The binder covers one face of a helical protein. Three stretches of helix supply most of that surface, and the loops at their ends close its edges. Its middle is largely apolar, while acidic and amide side chains are spread around and between the greasy patches. The target is a PRD domain-containing protein from Lactobacillus gigeriorum, and the binder is a nanobody, a single antibody domain that makes contact mostly through three loops, CDR1, CDR2 and CDR3. Nothing here was measured: the structures are computed, and every effect reported below rests on how favorably a structure prediction model rated the interface. Residues are numbered sequentially along each chain as shown.

Target sequence: MVLLLSKNAKDLLEKIHDSSLYLKVISFVQGLIDKNQLEPTEIQEKVLVNHLIEMVGRAKNGTALEEVDPVIFSNVSNSSLELADKVVKYIEKNIGKLSESEKYVLSIHFENMIIN

Starting binder sequence: QVQLQESGGGLVQAGGSLRLSCAASGRADYILLVGWFRQAPGKEREFVAAIFPLSGRLKYVDSVKGRFTISRDNSKNTVYLEMNSLKPEDTAVYYCGAIVYTTDSGGKGSYHRYWGQGTQVTVSS

Modelled complex:
Amino acid sequence: MVLLLSKNAKDLLEKIHDSSLYLKVISFVQGLIDKNQLEPTEIQEKVLVNHLIEMVGRAKNGTALEEVDPVIFSNVSNSSLELADKVVKYIEKNIGKLSESEKYVLSIHFENMIIN
Amino acid sequence: QVQLQESGGGLVQAGGSLRLSCAASGRADYILLVGWFRQAPGKEREFVAAIFPLSGRLKYVDSVKGRFTISRDNSKNTVYLEMNSLKPEDTAVYYCGAIVYTTDSGGKGSYHRYWGQGTQVTVSS
Repeated sequence: MVLLLSKNAKDLLEKIHDSSLYLKVISFVQGLIDKNQLEPTEIQEKVLVNHLIEMVGRAKNGTALEEVDPVIFSNVSNSSLELADKVVKYIEKNIGKLSESEKYVLSIHFENMIIN
Repeated sequence: QVQLQESGGGLVQAGGSLRLSCAASGRADYILLVGWFRQAPGKEREFVAAIFPLSGRLKYVDSVKGRFTISRDNSKNTVYLEMNSLKPEDTAVYYCGAIVYTTDSGGKGSYHRYWGQGTQVTVSS
């Protein structure tokens, strides 16, 4: 399954001078999705890819996502948080620092992919 | 901007039932999480039940499983909590909470967290 290339994602990437780092992160996340046997819908892929593009942009520009209210995330599973942490760690190693909030916000995307 | 308004709280005897509603107004492209949280006097706000609308997945805290049902109206921006077999320990202010995702005209996304004002549920013995 390829997360890339919803119309919205392509439009966003076309406006970026050098999209190579964005594509590397999207590919890394695709690998996590495949490895963990997640099956996102088309809408879930679209929303996730938009988020990853913005997330990479924040890491490149050194901007920070605002602090989150932890209670609203208290129902997110440990598995979703662990997947989000892997992505945050990958971006921090290869691109730039991210705020603590990035793990929590990204985890919602993985939580939405879990099938009951 | 989204606003959340809870309703349906009240006083009920143990064993009784209530149905809470959370009406959302305003614009959001996607709701990523919407649910119910509660705060009893002297305690911290805690999770009760939630919907992850992109998957339809439901989650409940263990203490309410089998007694509470969360649902969403397909035609409305309204989330419900049907509370049955109510116990005095369910007494709390119940809050609707949501995480929404919105894109601007340039396609840039942002996340917004919203809380309602709360509705009181009191269960007498």

In the starting model, CDR1 of the binder placed Tyr30 on target Ile43 and Val47, and Leu32 on target Ile108. In CDR2, Phe52 lay against target Glu111 and Asn112, while Arg57 and Lys59 both formed salt bridges with target Glu111. In CDR3, Ile99 packed on target Ile72 and Phe73, Tyr101 on target Val47, and Tyr111 on target His51, Val105 and His109. Framework residues Phe37, Arg45, Phe47 and Trp115 added contacts around target Val71, Ile72 and Asn75. Each round below altered the template, meaning the best design up to that point.

The first round combined p.Ser55Glu in CDR2 with p.Gly106Tyr in CDR3. The pair underperformed the template in silico by a wide margin, and the template stayed as it was. The side chain of Ser55 had hydrogen-bonded to the backbone of target Asn112; Glu55 only grazed target Gln44 and Asn112, and neighboring Leu54 lost its backbone hydrogen bonds to the same two residues. Residue 106 sat at the margin, near target Lys15, before and after. A likely reason is that a negative charge at position 55 was poorly suited to a site that already contains target Glu111.

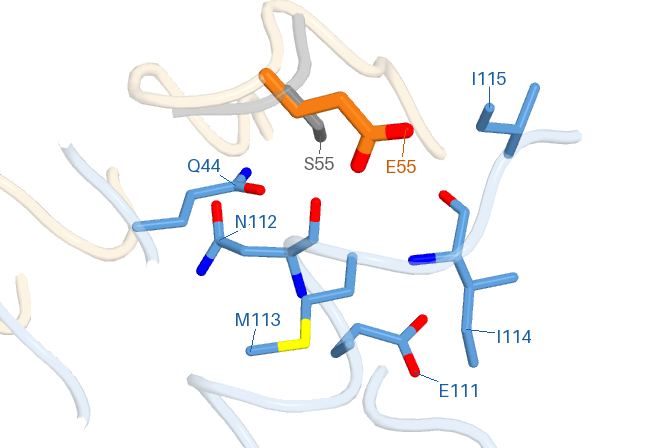
Close-up of p.Ser55Glu near target Gln44, Glu111, Asn112 and Ile114, with the old side chain in gray, the new one in orange and target residues in blue. Dashes in these pictures mark polar contacts in a single prediction; the text goes by what most predictions agree on, which may be fewer bonds.

The next round paired p.Phe52Arg in CDR2 with p.Gly109Lys in CDR3. Predicted affinity fell sharply, so neither edit was kept. Arg52 still lay against target Glu111 and Asn112 and gained a hydrogen bond to target Asn75, while Lys109 packed on target Asn50, which Gly109 had not reached. Against this, Leu32 and Leu54 both lost backbone hydrogen bonds to target Asn112. The new contacts alone would not have suggested so large a drop; the loss of an aromatic, apolar side chain at position 52 may have contributed.

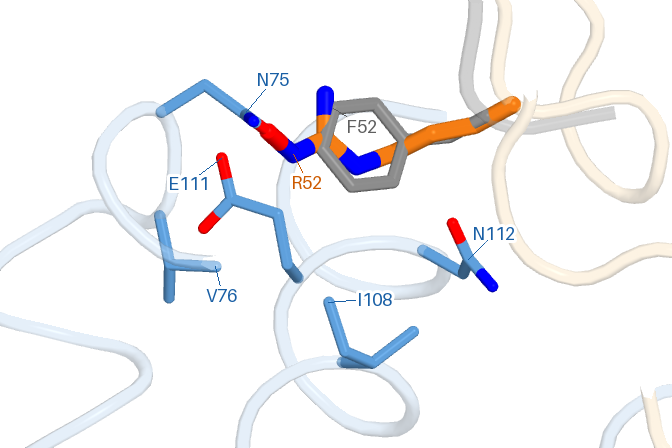
Close-up of p.Phe52Arg with target Asn75, Ile108, Glu111 and Asn112.

In the third round, p.Leu33Gly in CDR1 was joined by p.Ile99Leu in CDR3. This double edit ranked far below the template in silico and was dropped. Leu33 had made light contact with target Ile72, Asn75 and Ile108, whereas Gly33 made no lasting contact. Leu99 kept target Phe73 but exchanged Ile72 for Ile108. Elsewhere, Arg113 gained a salt bridge with target Asp69 as Trp115 lost its hydrogen bond to that residue. Glycine has no side chain to fill the space, which probably hurt, though the share due to Leu99 is unknown.

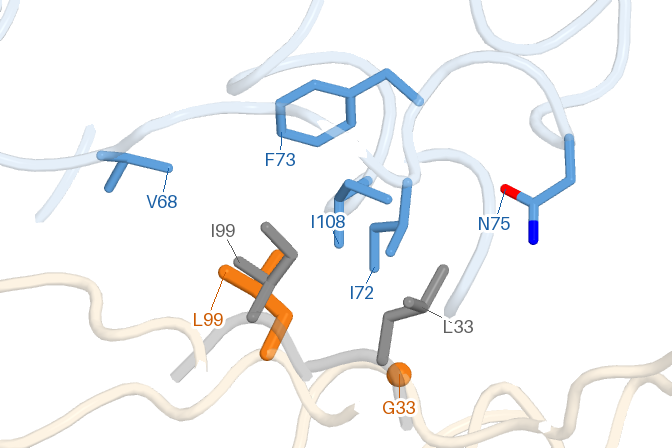
Close-up of p.Leu33Gly and p.Ile99Leu with target Ile72, Phe73, Asn75 and Ile108.

A single edit followed in CDR1, p.Tyr30Val. Predicted affinity was essentially unchanged, and the template was retained. Tyr30 had packed on target Ile43 and Val47; Val30 held on to Val47 only, while Phe52 picked up a contact with target Asn75. Valine is smaller but still apolar, which would suit an aliphatic patch about as well.

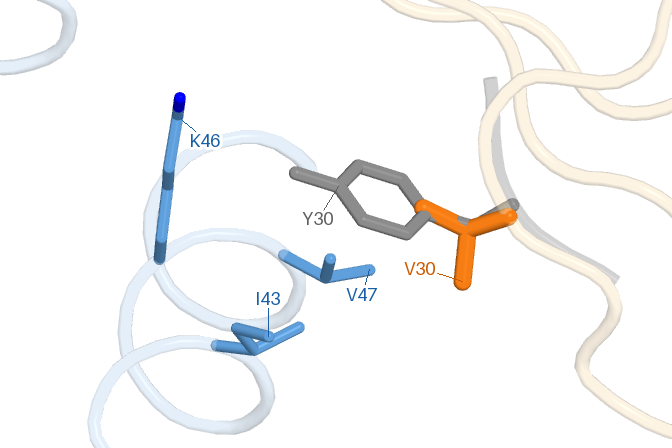
Close-up of p.Tyr30Val with target Ile43, Lys46 and Val47.

Round five brought together p.Arg57Gln in CDR2 and p.Gly109Arg in CDR3. The result was level with the template in silico, which therefore stood. Gln57 gave up the salt bridge with target Glu111 and the packing on target Ile114 and Asn116, but its side chain hydrogen-bonded to the backbone of Glu111. Arg109 packed on target Asn50, while Tyr111 let go of target His51. The polar glutamine may have replaced enough of the arginine's role, or Arg109 may have offset a loss; the pair cannot tell these apart.

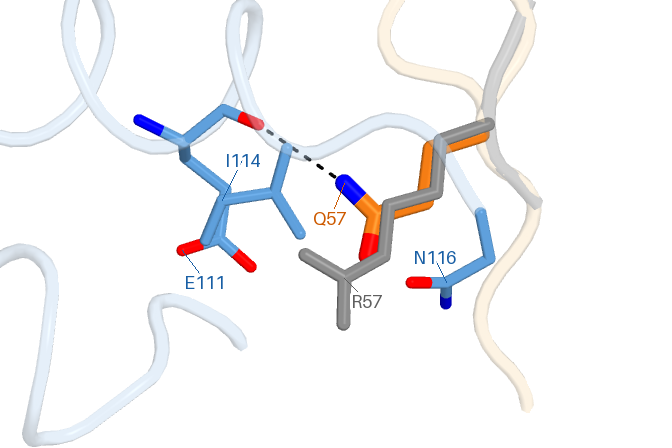
Close-up of p.Arg57Gln with target Glu111, Ile114 and Asn116.

Round six returned to CDR1 with p.Leu33Gln alone. It outperformed the template in silico and became the new template. Where Leu33 had only brushed the target, the Gln33 side chain hydrogen-bonded to the backbone of target Ile72 and to target Asn75, and it packed on target Ile108. The change came with some losses, among them the contacts of Leu54 with target Asn112. Because the edit stood alone, the predicted gain belongs to it, plausibly because an amide can satisfy polar groups that leucine cannot.

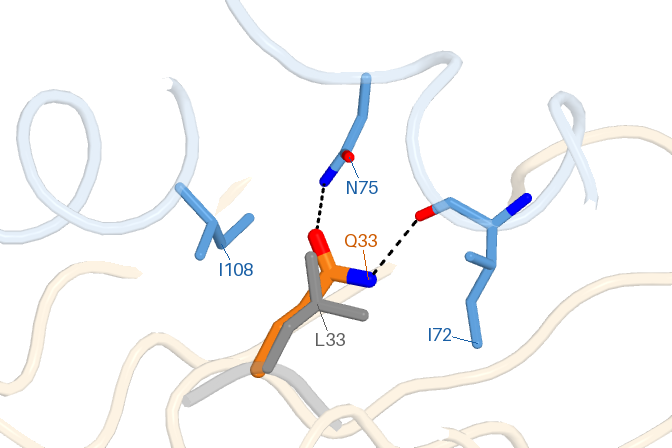
Close-up of p.Leu33Gln with target Ile72, Asn75 and Ile108.

With Gln33 in place, the following round tried p.Lys59Gln in CDR2 and p.Gly97Ala in CDR3. Predicted affinity neither rose nor fell appreciably, and the template was kept. Lys59 had bonded to the backbone of target Asn75 and formed a salt bridge with target Glu111. Gln59 kept the first, lost the second, and added a hydrogen bond to Asn75 itself. Ala97 packed lightly on target Ile72. The extra hydrogen bond may have made up for the missing charge pair.

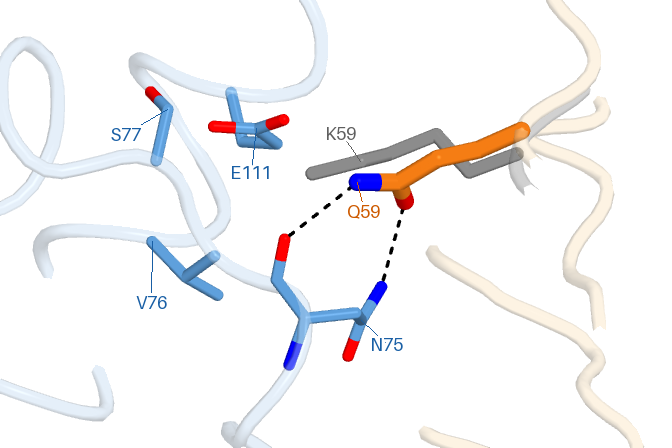
Close-up of p.Lys59Gln with target Asn75, Val76, Ser77 and Glu111.

In round eight, p.Ile99Phe was made by itself in CDR3. It performed on a par with the template in silico and was not carried forward. Ile99 had packed on target Ile72, Phe73 and Ile108; Phe99 kept Ile72 and Ile108 and reached target Val68 in place of Phe73. Leu54 regained target Asn112, but framework residues Phe37 and Arg45 each lost a contact. Both side chains are apolar and sizeable, so similar results in this greasy pocket are unsurprising.

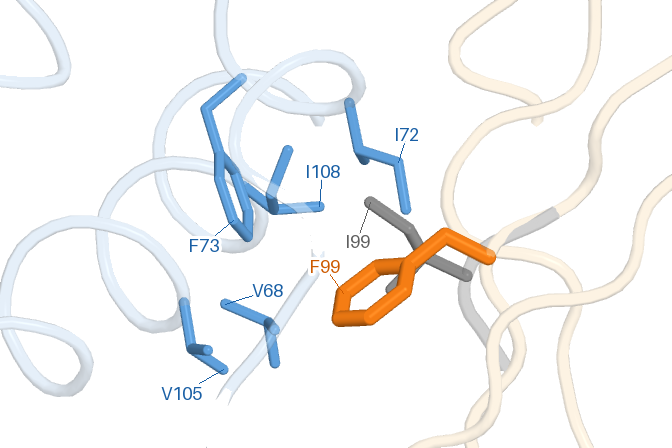
Close-up of p.Ile99Phe with target Val68, Ile72, Phe73 and Ile108.

Round nine combined p.Ser55Thr in CDR2 with p.Tyr101Lys in CDR3. The design underperformed the template by a large margin in silico, and both edits were discarded. Tyr101 had packed on target Val47 and Asn50 and hydrogen-bonded to the backbone of target His51. Lys101 traded all of this for a salt bridge with target Glu54. Thr55 packed on target Gln44, and Leu32 lost its backbone hydrogen bond to target Asn112. One charge pair may not have repaid the lost packing, although the part played by Thr55 is unresolved.

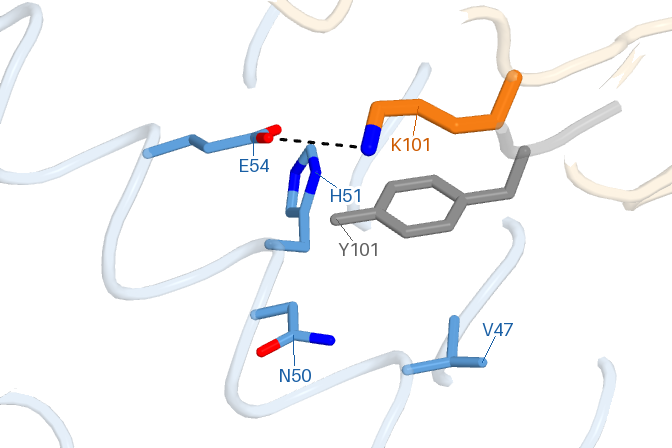
Close-up of p.Tyr101Lys with target Val47, Asn50, His51 and Glu54.

Three edits came next: p.Tyr30Val, p.Lys59His and p.Gly97Leu. Together they lowered predicted affinity clearly, and the template did not change. Val30 still packed on target Ile43 and Val47. His59 kept its bond to the backbone of target Asn75 but replaced the salt bridge with target Glu111 by a hydrogen bond. Leu97 packed on target Ile72, while Gln33 lost its hydrogen bond to the backbone of that same residue. Val30 had been neutral alone on the earlier template, so the bulkier residue 97 or the histidine seems the likelier source of trouble.

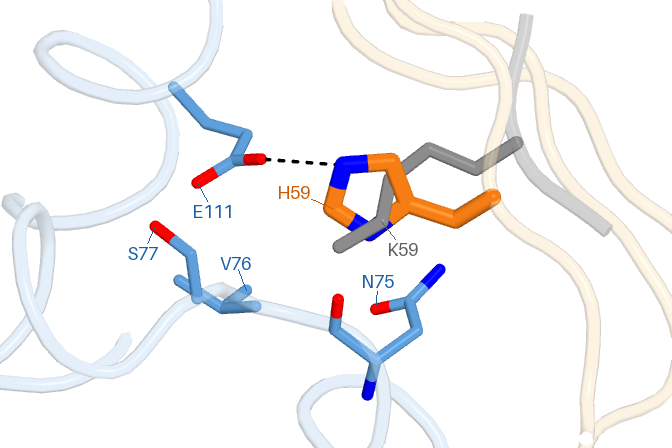
Close-up of p.Lys59His with target Asn75, Val76, Ser77 and Glu111.

Another triple edit joined p.Tyr30Asp in CDR1 to p.Gly97Trp and p.Lys108Arg in CDR3. Predicted affinity dropped steeply, and the template was left untouched. Asp30 merely skimmed target Val47, where Tyr30 had packed on both Ile43 and Val47. Trp97 lay on target Ile72, and Gln33 again lost its bond to that residue's backbone. Arg108 formed a salt bridge with target Glu54, and Tyr111 regained target His51, yet neither rescued the design. A charged aspartate beside two aliphatic residues is one probable cause, but the edits were not separated.

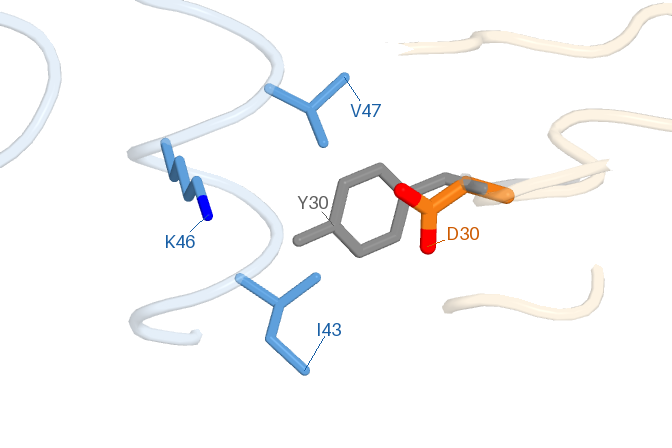
Close-up of p.Tyr30Asp with target Ile43, Lys46 and Val47.

Round twelve placed p.Gln33Ile in CDR1 alongside p.Phe52Asp in CDR2. This combination fell far short of the template in silico and was rejected. In the template, Gln33 hydrogen-bonded to target Asn75 and the backbone of Ile72, and Phe52 packed on target Ile108, Glu111 and Asn112. The model could not place the edited binder reliably, so its new contacts cannot be read. Isoleucine cannot form the side-chain hydrogen bonds of glutamine, and Asp52 would have put a negative charge near Glu111; either could have contributed.

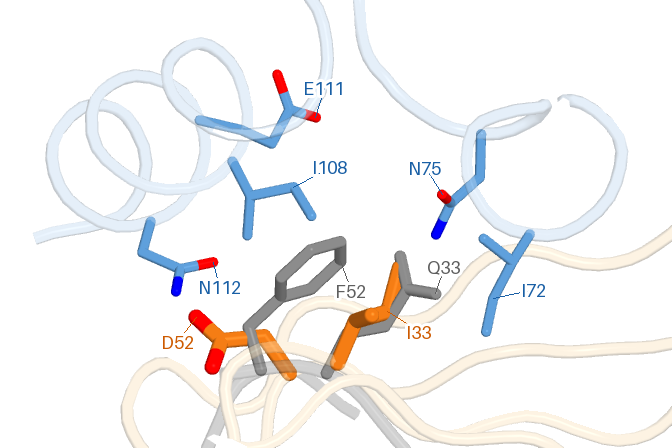
Close-up of p.Gln33Ile and p.Phe52Asp with target Ile72, Asn75, Ile108, Glu111 and Asn112.

Two neighboring CDR2 residues were altered in round thirteen, p.Pro53Ser and p.Ser55Asp. The pair ranked far beneath the template in silico, and neither edit survived. Pro53 had touched target Asn112 lightly, and Ser53 did not touch the target in any steady way. Asp55 retained only a faint contact with target Gln44. Nearby, Arg57 lost its salt bridge with target Glu111 and turned to target Ile115. As with Glu55, an added negative charge on this acidic side of the site is a reasonable suspect.

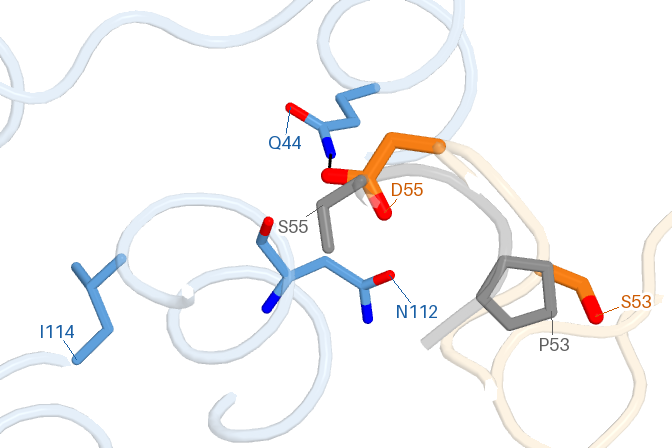
Close-up of p.Pro53Ser and p.Ser55Asp with target Gln44, Asn112 and Ile114.

Round fourteen gathered p.Leu32Lys, p.Phe52Ile and p.Gly107Ala, one in each CDR. Predicted affinity collapsed relative to the template, which remained in force. Leu32 had packed on target Ile108, Phe52 on Ile108, Glu111 and Asn112, and Gly107 had come close to target Asn50. Once more the model gave no dependable placement, so the lost contacts cannot be traced edit by edit. A lysine charge against Ile108 would be unfavorable, and isoleucine lacks the aromatic ring of phenylalanine.

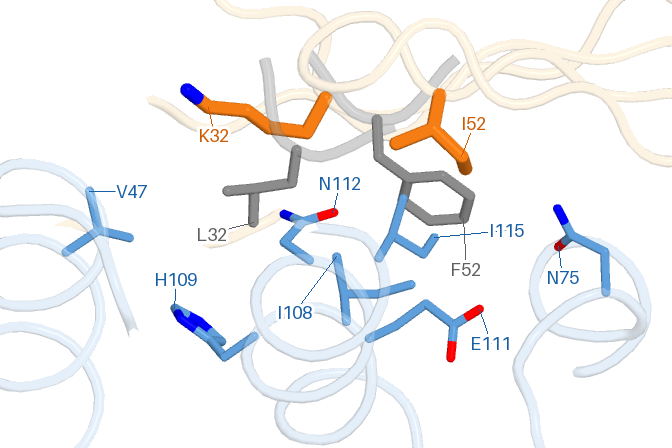
Close-up of p.Leu32Lys and p.Phe52Ile with target Asn75, Ile108, Glu111 and Asn112.

Round fifteen united p.Ser55Arg in CDR2 with p.Ile99Phe and p.Arg113Thr in CDR3. The triple edit outperformed the template in silico and replaced it. Ser55 had only skirted the target; the Arg55 side chain hydrogen-bonded to the backbone of target Glu39 and packed on that residue. Phe99 spread across target Val68, Ile72, Phe73, Val105 and Ile108. Thr113 kept Ile72 but gave up Val68, and Tyr111 recovered target His51. Phe99 had been neutral alone, so the predicted gain may owe more to Arg55, whose length and positive charge suit an acidic neighbor, or to the combination.

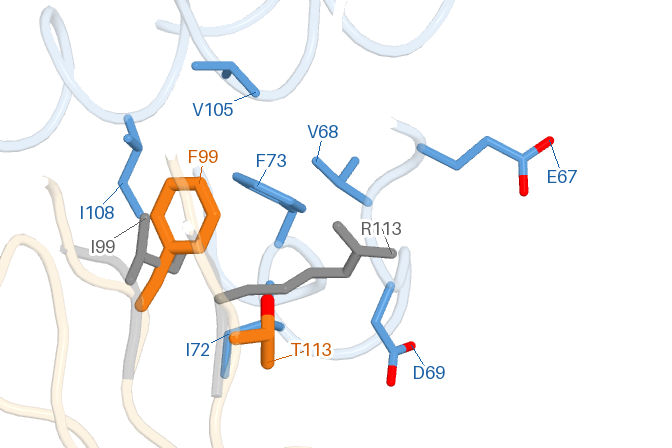
Close-up of p.Ile99Phe and p.Arg113Thr with target Val68, Asp69, Ile72, Phe73 and Ile108.

Round sixteen made two CDR3 edits, p.Ala98Trp and p.Tyr101Arg. Predicted affinity rose again, and the design became the template. Tyr101 had packed on target Val47 and hydrogen-bonded to target Asn50. Arg101 kept the packing on Val47 and added a salt bridge with target Glu54, whereas Lys101 had won that salt bridge only by giving up Val47. Trp98 touched target Ile72 no more than Ala98 had, so its contribution is not visible in the contacts. Arginine's ability to combine packing with charge is the plainest explanation.

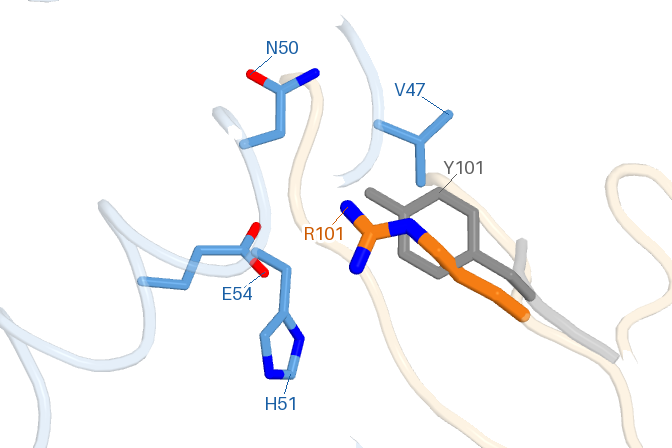
Close-up of p.Tyr101Arg with target Val47, Asn50, His51 and Glu54.

Round seventeen tested p.Gln33Ala in CDR1 with p.Arg101Thr in CDR3. The design underperformed heavily in silico, and the template was preserved. Ala33 lost both hydrogen bonds, to target Asn75 and to the backbone of Ile72, and made no steady contact. Thr101 barely met target Val47 and could not pair with target Glu54. Both replacements are shorter and gave up polar or charged contacts, which fits the large drop, though not how it divides between them.

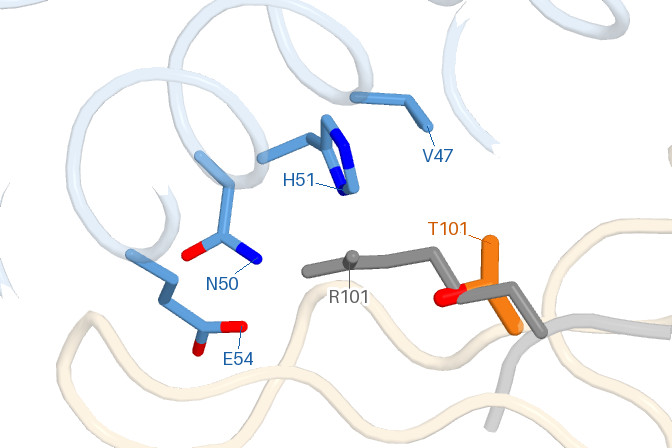
Close-up of p.Arg101Thr with target Val47, Asn50, His51 and Glu54.

The best design overall was the template set in round sixteen. It carries p.Leu33Gln, p.Ser55Arg, p.Ala98Trp, p.Ile99Phe, p.Tyr101Arg and p.Arg113Thr, and it outperformed the starting binder in silico by a wide margin, with a confidently predicted interface.

Best binder sequence: QVQLQESGGGLVQAGGSLRLSCAASGRADYILQVGWFRQAPGKEREFVAAIFPLRGRLKYVDSVKGRFTISRDNSKNTVYLEMNSLKPEDTAVYYCGWFVRTTDSGGKGSYHTYWGQGTQVTVSS

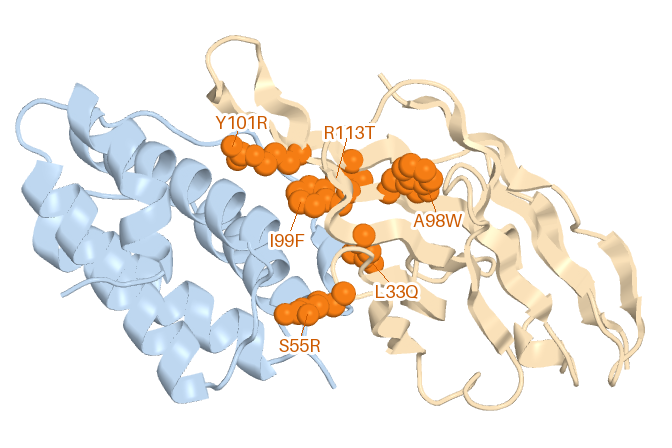
The whole complex of the best design, with the target in pale blue, the binder in pale orange and the side chains that differ from the start as orange spheres.

Taken together, the predictions favor a binder with an apolar core and well-placed polar arms. At position 33 they favor glutamine, which reaches target Asn75 and the backbone of Ile72; this is the best-supported lesson, since that edit was tested alone, while glycine, isoleucine and alanine appeared only in poorly ranked combinations. Position 52 appears to need phenylalanine against target Ile108, Glu111 and Asn112, as arginine, aspartate and isoleucine all featured in large predicted losses, always with companions. Leucine at position 32 also looks worth keeping beside Ile108. Position 99 needs a broad apolar side chain over target Ile72 and its neighbors, and isoleucine and phenylalanine served equally well when compared directly.

Around this core, arginine is favored at position 55 near target Glu39, and at position 101, where it can both pack on Val47 and pair with Glu54. Both came with other edits, so their individual worth is less certain. Position 30 accepts tyrosine or valine over target Ile43 and Val47. Positions 57 and 59 usefully face target Glu111, yet glutamine was tolerated at each in separate paired edits, so neither salt bridge looks indispensable by itself. What the predictions advise against is acidic side chains at positions 30, 52 and 55, loss of side-chain reach at 33 and 101, and, more tentatively, bulk at position 97, where alanine was tolerated but leucine and tryptophan came with predicted losses.